# Shaping an antibody against the DEAF-1 SAND domain

The target is the SAND domain of Deformed epidermal autoregulatory factor 1 (DEAF-1), a transcription factor from Drosophila melanogaster. The site spans helices, strands and loops, and is rich in arginine and lysine.

Target sequence: SENPSTQHNEVFQIRCKTTCAELYRSKLGSGGRGRCVKYKDKWHTPSEFEHVCGRGSSKDWKRSIKYGGKSLQSLIDEGTLT

Starting antibody Fv: VH: EVQLVESGGGLVQPGGSLRLSCAASGFTFSIYQMNWVRQAPGKGLEWVGEIQHELLDYTTHYAESVKGRFTISRDDSKNSLYLQMNSLKTEDTAVYYCARDLSPYGGGSSSDYYTDPWGQGTTVTVSS VL: DIVMTQTPLSLSVTPGQPASISCKSSQSLLYGKGKSDLNWVLQKPGQSPQRLIYEGSNRFSGVPDRFSGSGSGTDFTLKISRVEAEDVGVYYCMQDEEYWTFGQGTKLEIK

In silico complex, binder last:
Amino acid sequence: SENPSTQHNEVFQIRCKTTCAELYRSKLGSGGRGRCVKYKDKWHTPSEFEHVCGRGSSKDWKRSIKYGGKSLQSLIDEGTLT
Amino acid sequence: EVQLVESGGGLVQPGGSLRLSCAASGFTFSIYQMNWVRQAPGKGLEWVGEIQHELLDYTTHYAESVKGRFTISRDDSKNSLYLQMNSLKTEDTAVYYCARDLSPYGGGSSSDYYTDPWGQGTTVTVSS
Amino acid sequence: DIVMTQTPLSLSVTPGQPASISCKSSQSLLYGKGKSDLNWVLQKPGQSPQRLIYEGSNRFSGVPDRFSGSGSGTDFTLKISRVEAEDVGVYYCMQDEEYWTFGQGTKLEIK
Repeated sequence: SENPSTQHNEVFQIRCKTTCAELYRSKLGSGGRGRCVKYKDKWHTPSEFEHVCGRGSSKDWKRSIKYGGKSLQSLIDEGTLT
Repeated sequence: EVQLVESGGGLVQPGGSLRLSCAASGFTFSIYQMNWVRQAPGKGLEWVGEIQHELLDYTTHYAESVKGRFTISRDDSKNSLYLQMNSLKTEDTAVYYCARDLSPYGGGSSSDYYTDPWGQGTTVTVSS
Repeated sequence: DIVMTQTPLSLSVTPGQPASISCKSSQSLLYGKGKSDLNWVLQKPGQSPQRLIYEGSNRFSGVPDRFSGSGSGTDFTLKISRVEAEDVGVYYCMQDEEYWTFGQGTKLEIK
């Protein structure tokens, strides 16, 4: 398998609404079920983070969470995030 | 009934300080992000800042124009939001409104969109 | 910062006629399928602001159905199908995707 150190960026500085957090790509897990979003000293699944940020009704964390102005869905579609 | 009531406005000299309060009722205050918005005489609406709920550690953010001078705080046990304004300038003269974010944490249901609570505002005048 | 640009800044309308206000954001406000963080706010003379529309197109309770919002992403429109005297005031678009940013406002007057 590919060595994680050959990827450009293990940690994404992400945002949901006005809350910034860190997405650890290696911890994402199948279907985004890993506790990969670190907000200060707390860890969340992407869905939990979406929920805490007030976007839980969307039930679509891939579109609610942004990196560099792009949704995580966009990054998945272009192959940057798996 | 969902209600927000601002108080604490008044006349103050440049360089002075003033503390505004916002009393909330009719909704579960503790699960909402809260905002301050102001409107200078004859001007448009300007966002001043926000404070998050407890699960986001009451984190605050401010407009660049007030950063370092204004502090937002809240007391969930009293359903109250506060704005501490220091080093006031004449350009801070405005009506100040508190406003609730639309969604509670947890992404509230459509029932949370029944009302849009804005307070009546409290007037701050900064002049010599 | 997300910049909100409104046009026109002033609008004078004969009662009973339609009115349309445009709002453009400097960044996409899309956050879910078909949802955008775009609000329309009305401030009637001497009154506090009140939101009319949220998520681009949804009316708040009590807002007449002559008000409709449309658009997605970066381009949004508020339409009033038949302007009434009580509709006078200043209309702001406001994004709540990243903090809050208001457009400059559009003053609606009766001709």

All structures and changes in binding described here come from computation rather than experiment. Antibody residues are marked heavy or light, and numbering runs sequentially along each chain.

At the start, the heavy chain meets target Lys17, Thr18, Tyr39 and Val52, while the light chain forms salt bridges with target Arg15, Arg55 and Lys66.

## Around target Thr18 and Arg55

Q: What happens on changing heavy glutamine 52 to tyrosine and light glutamate 98 to histidine?

A: Predicted binding is about the same, so the start remains the running best. Heavy Tyr52 hydrogen-bonds to target Thr18, as glutamine does. Light His98 keeps the contact with target Arg15 and adds Thr18, but light Glu97 loses its salt bridge to target Arg55. Gains and losses may cancel.

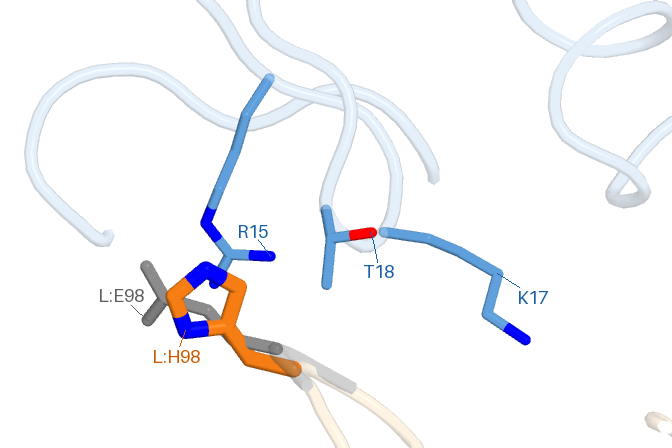
Light glutamate 98 (gray) to histidine (orange), with target Arg15, Lys17 and Thr18 in blue. These views use one predicted model apiece and draw its polar contacts as dashes; the text counts only contacts that most of the models share.

Q: What about light tyrosine 31 to phenylalanine with light glutamate 98 to leucine?

A: This mutant is a far better predicted binder and becomes the running best. Light Phe31 lacks the hydroxyl but preserves the packing on target Arg55 and Ser58 and the backbone bonds to Ser64. Light Leu98 lies against target Thr18 as well as Arg15, and may suit their nonpolar portions. This comparison alone cannot divide the credit.

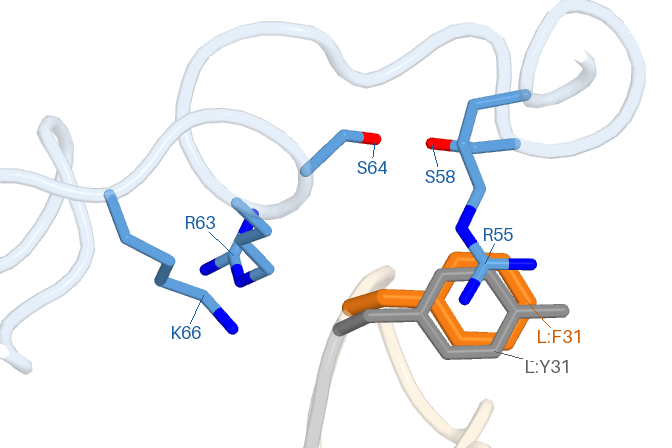
Light tyrosine 31 to phenylalanine, beside target Arg55, Ser58 and Ser64.

## The heavy and light CDR3 loops

Q: How do heavy glycine 106 to leucine and heavy glycine 108 to leucine fare together?

A: The prediction hardly moves, and both glycines stay. Heavy Gly106 makes a backbone hydrogen bond to target His51, and heavy Gly108 grazes target Ser57. Neither leucine finds a lasting partner, though new heavy-chain contacts with target Val52 and Lys42 may compensate.

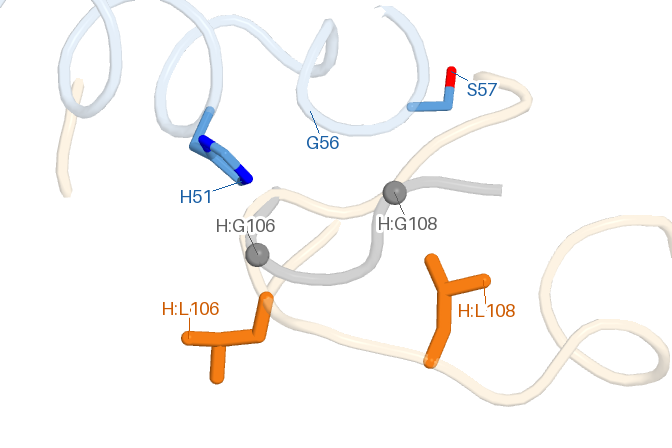
Heavy glycines 106 and 108 to leucine, near target His51, Gly56 and Ser57.

Q: What follows from returning light leucine 98 to glutamate?

A: A poorer predicted binder results, so leucine stays. Glutamate only skims target Arg15 and Thr18, where leucine packs, and heavy Asp101 loses its salt bridge to target Lys17. This isolated edit suggests that fit matters more here than a charge opposite to the arginine's.

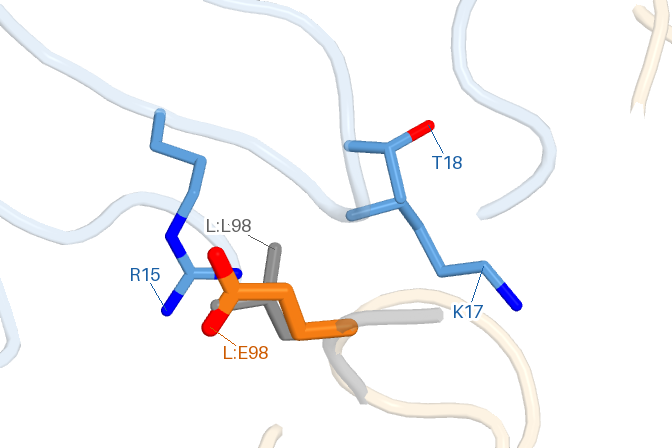
Light leucine 98 to glutamate, facing target Arg15, Lys17 and Thr18.

Q: What does changing heavy tyrosine 105 to histidine do?

A: It leaves predicted binding essentially unchanged and is not kept. Either ring rests on target Val52. Elsewhere, a salt bridge to target Lys42 forms while the one to Lys17 disappears.

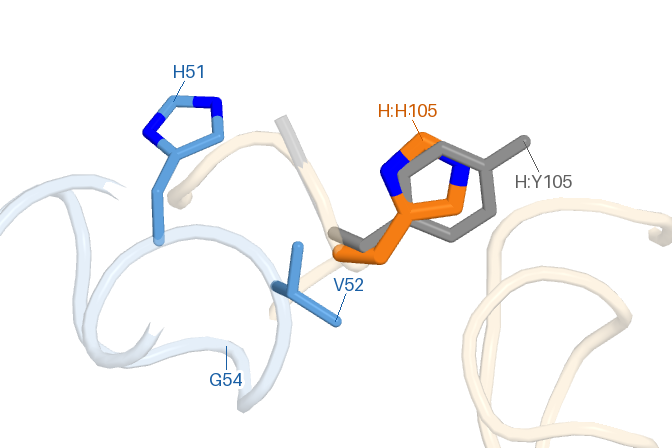
Heavy tyrosine 105 to histidine, beside target His51, Val52 and Gly54.

Q: How does heavy glycine 108 to leucine fare alone?

A: The mutant is neither a better nor a poorer predicted binder, so glycine remains. This time leucine does settle against target Ser57, but light Phe31 loses its packing on target Ser58 and one hydrogen bond to Ser64, perhaps offsetting the gain.

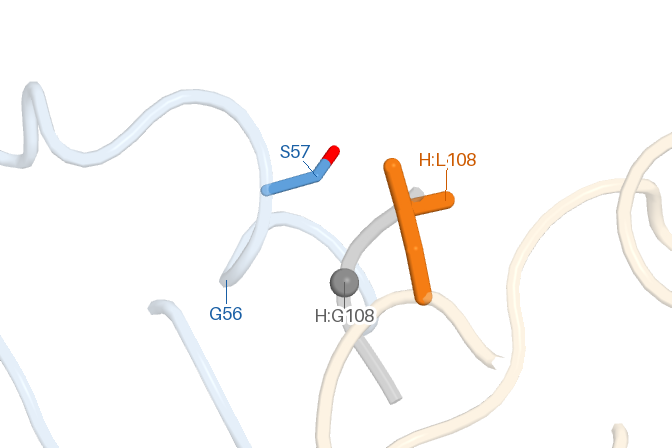
Heavy glycine 108 to leucine, near target Gly56 and Ser57.

Q: What about heavy aspartate 101 to glutamine with heavy glycine 108 to histidine?

A: Predicted binding holds level, and neither edit is kept. Neutral heavy Gln101 gives up the salt bridge to target Lys17, while heavy His108 leans on target Gly56 in place of glycine's faint contact with Ser57. The bridge is either dispensable or balanced by the new contacts.

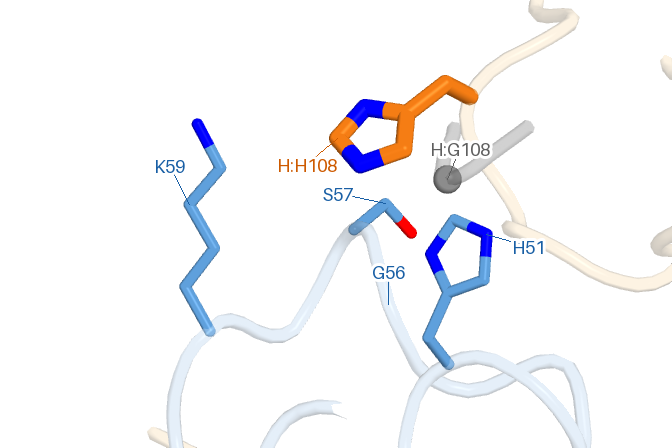
Heavy glycine 108 to histidine, with target His51, Gly56, Ser57 and Lys59.

## Near target Asp60, Tyr39 and Thr18

Q: What comes of changing light glycine 32 to serine?

A: It gives a comparable predicted binder, and the running best stands. Glycine only brushes target Asp60 and Arg63, whereas serine hydrogen-bonds to Asp60. Neighboring light Phe31 loses a hydrogen bond to target Ser64, so the exchange may be even.

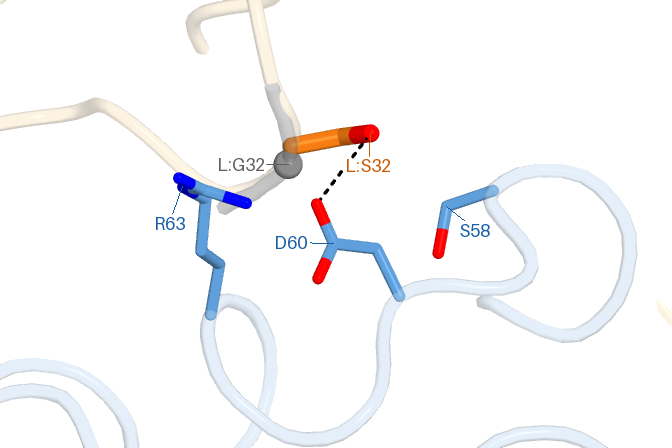
Light glycine 32 to serine, near target Ser58, Asp60 and Arg63.

Q: How does heavy threonine 59 to tryptophan fare with light tyrosine 99 to leucine?

A: This is a poorer predicted binder, and both edits are dropped. Heavy Trp59 merely trades a glancing contact with target Tyr39 for one with Lys40. Light Leu99 loses tyrosine's packing on target Thr18, which also loses its contacts with heavy Gln52 and light Leu98. Loosening around that threonine is a plausible cause, though neither edit is tested alone.

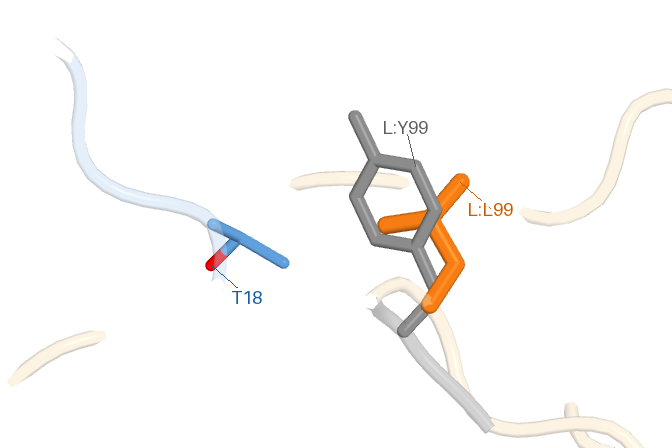
Light tyrosine 99 to leucine, beside target Thr18.

## From target His51 to Lys66, and across to Arg15

Q: What happens with heavy tyrosine 105 to serine and light aspartate 96 to glutamine?

A: The pair makes a better predicted binder and is carried forward. Heavy Ser105 gives up the ring's packing on target Val52 and sits loosely along His51 to Gly54. Light Gln96 loses a backbone hydrogen bond to target Lys17. These local changes do not explain the gain. Neighbors may settle more closely, since heavy His53 now presses on target Val52 and light Asp37 on target Arg55.

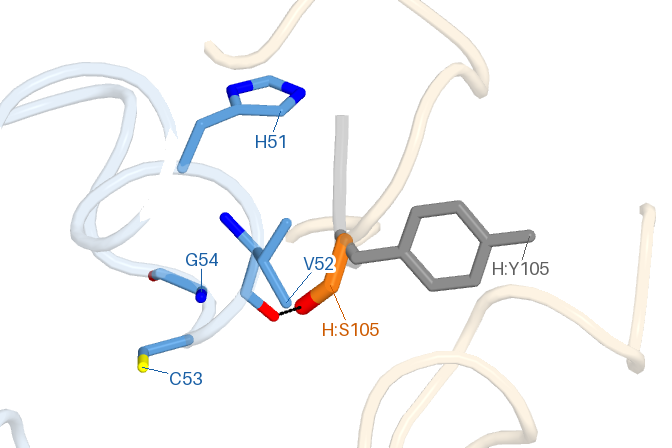
Heavy tyrosine 105 to serine, alongside target His51, Val52, Cys53 and Gly54.

Q: What is the effect of light lysine 33 to proline?

A: Little changes in predicted binding, so lysine stays. Packing at this position shifts from target Arg63 to Asp60. The heavy chain gains contacts along target Val52 to Gly54, while hydrogen bonds to target Thr18 and Ser57 are lost.

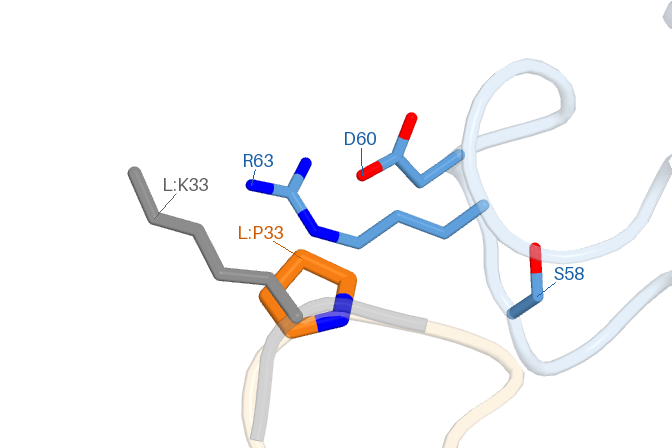
Light lysine 33 to proline, near target Ser58, Asp60 and Arg63.

Q: What about light phenylalanine 31 to serine with light leucine 98 to tyrosine?

A: As a predicted binder, this mutant roughly matches the running best and does not replace it. Light Ser31 loses the ring's packing on target Ser58 and Ser64, but still bonds to Ser64 through its backbone and adds a hydrogen bond to target Arg55. Light Tyr98 covers target Arg15 and Thr18, as leucine does.

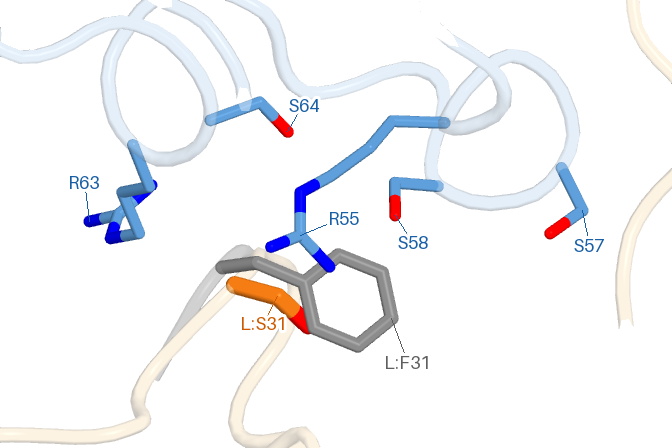
Light phenylalanine 31 to serine, beside target Arg55, Ser58 and Ser64.

Q: What follows from heavy serine 105 to phenylalanine with light leucine 30 to aspartate?

A: Together they yield a poorer predicted binder and are set aside. Heavy Phe105 restores ring packing on target Val52, and light Asp30 keeps the backbone bond to target Lys66. The light CDR1 contacts shift, however, with light Phe31 losing backbone bonds to target Ser58 and Ser64. Either the bulky ring or this rearrangement could be responsible.

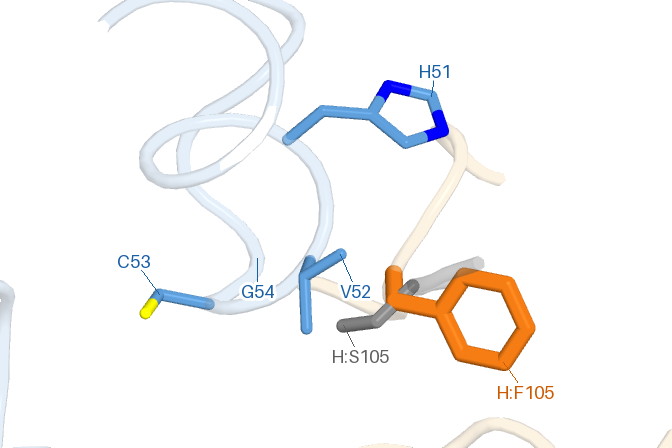
Heavy serine 105 to phenylalanine, alongside target His51, Val52, Cys53 and Gly54.

Q: How does light leucine 98 to tyrosine fare alone?

A: It is a slightly better predicted binder and becomes the running best. Both side chains rest on target Arg15 and Thr18, so the contacts offer no clear explanation, though a flat ring may cover the arginine better. Since the same edit paired with light Ser31 brings no gain, light Phe31 probably holds a small advantage over serine.

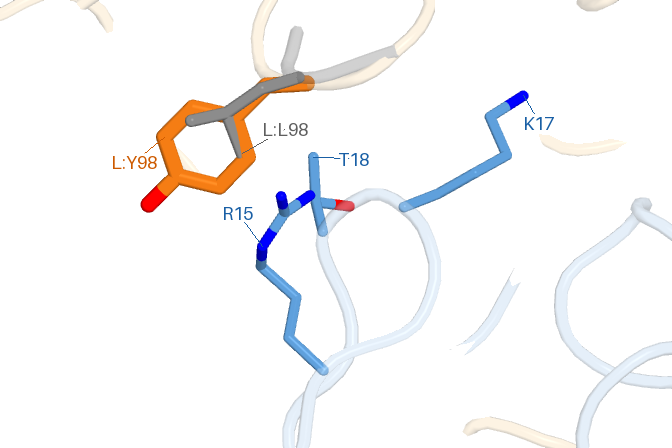
Light leucine 98 to tyrosine, facing target Arg15, Lys17 and Thr18.

## The whole interface

The overall best is a far better predicted binder than the start. It carries heavy tyrosine 105 to serine, light tyrosine 31 to phenylalanine, light aspartate 96 to glutamine and light glutamate 98 to tyrosine.

Final design: VH: EVQLVESGGGLVQPGGSLRLSCAASGFTFSIYQMNWVRQAPGKGLEWVGEIQHELLDYTTHYAESVKGRFTISRDDSKNSLYLQMNSLKTEDTAVYYCARDLSPSGGGSSSDYYTDPWGQGTTVTVSS VL: DIVMTQTPLSLSVTPGQPASISCKSSQSLLFGKGKSDLNWVLQKPGQSPQRLIYEGSNRFSGVPDRFSGSGSGTDFTLKISRVEAEDVGVYYCMQQEYYWTFGQGTKLEIK

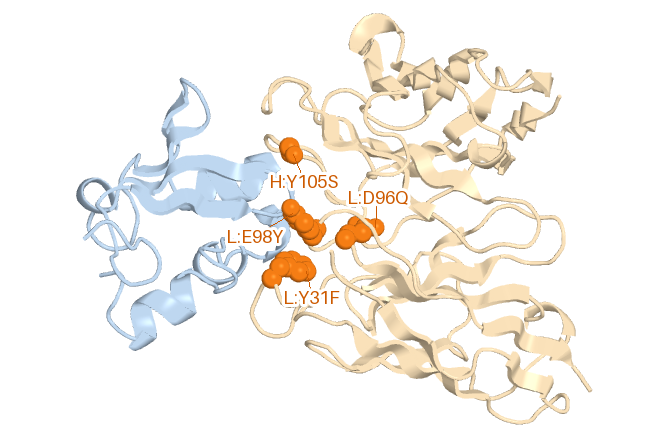
The final complex, with the target pale blue, the antibody pale orange and side chains that differ from the start as orange spheres.

The predictions favor enclosing target Thr18, with hydrogen bonds from heavy Glu50 and Gln52 and packing from light Tyr99. The clearest preference is at light position 98, for leucine or, slightly more, tyrosine across target Arg15 and Thr18. Light Phe31 suits the surface at target Arg55, Ser58 and Ser64. Small, polar heavy Ser105, which bonds to the backbone of target Val52 in the final model, is favored together with neutral light Gln96, though their effects are not separated.

The modelled interface also rests on residues that are never varied. Acidic light Asp37 and Glu97 pair with the target's basic side chains, and hydrophobic heavy Leu56 sits against target Thr19, Tyr39 and Val52.

The predictions argue against glutamate at light position 98, against heavy Trp59 combined with light Leu99, and against heavy Phe105 combined with light Asp30. They show no benefit from the larger side chains tried at heavy Gly106 and Gly108.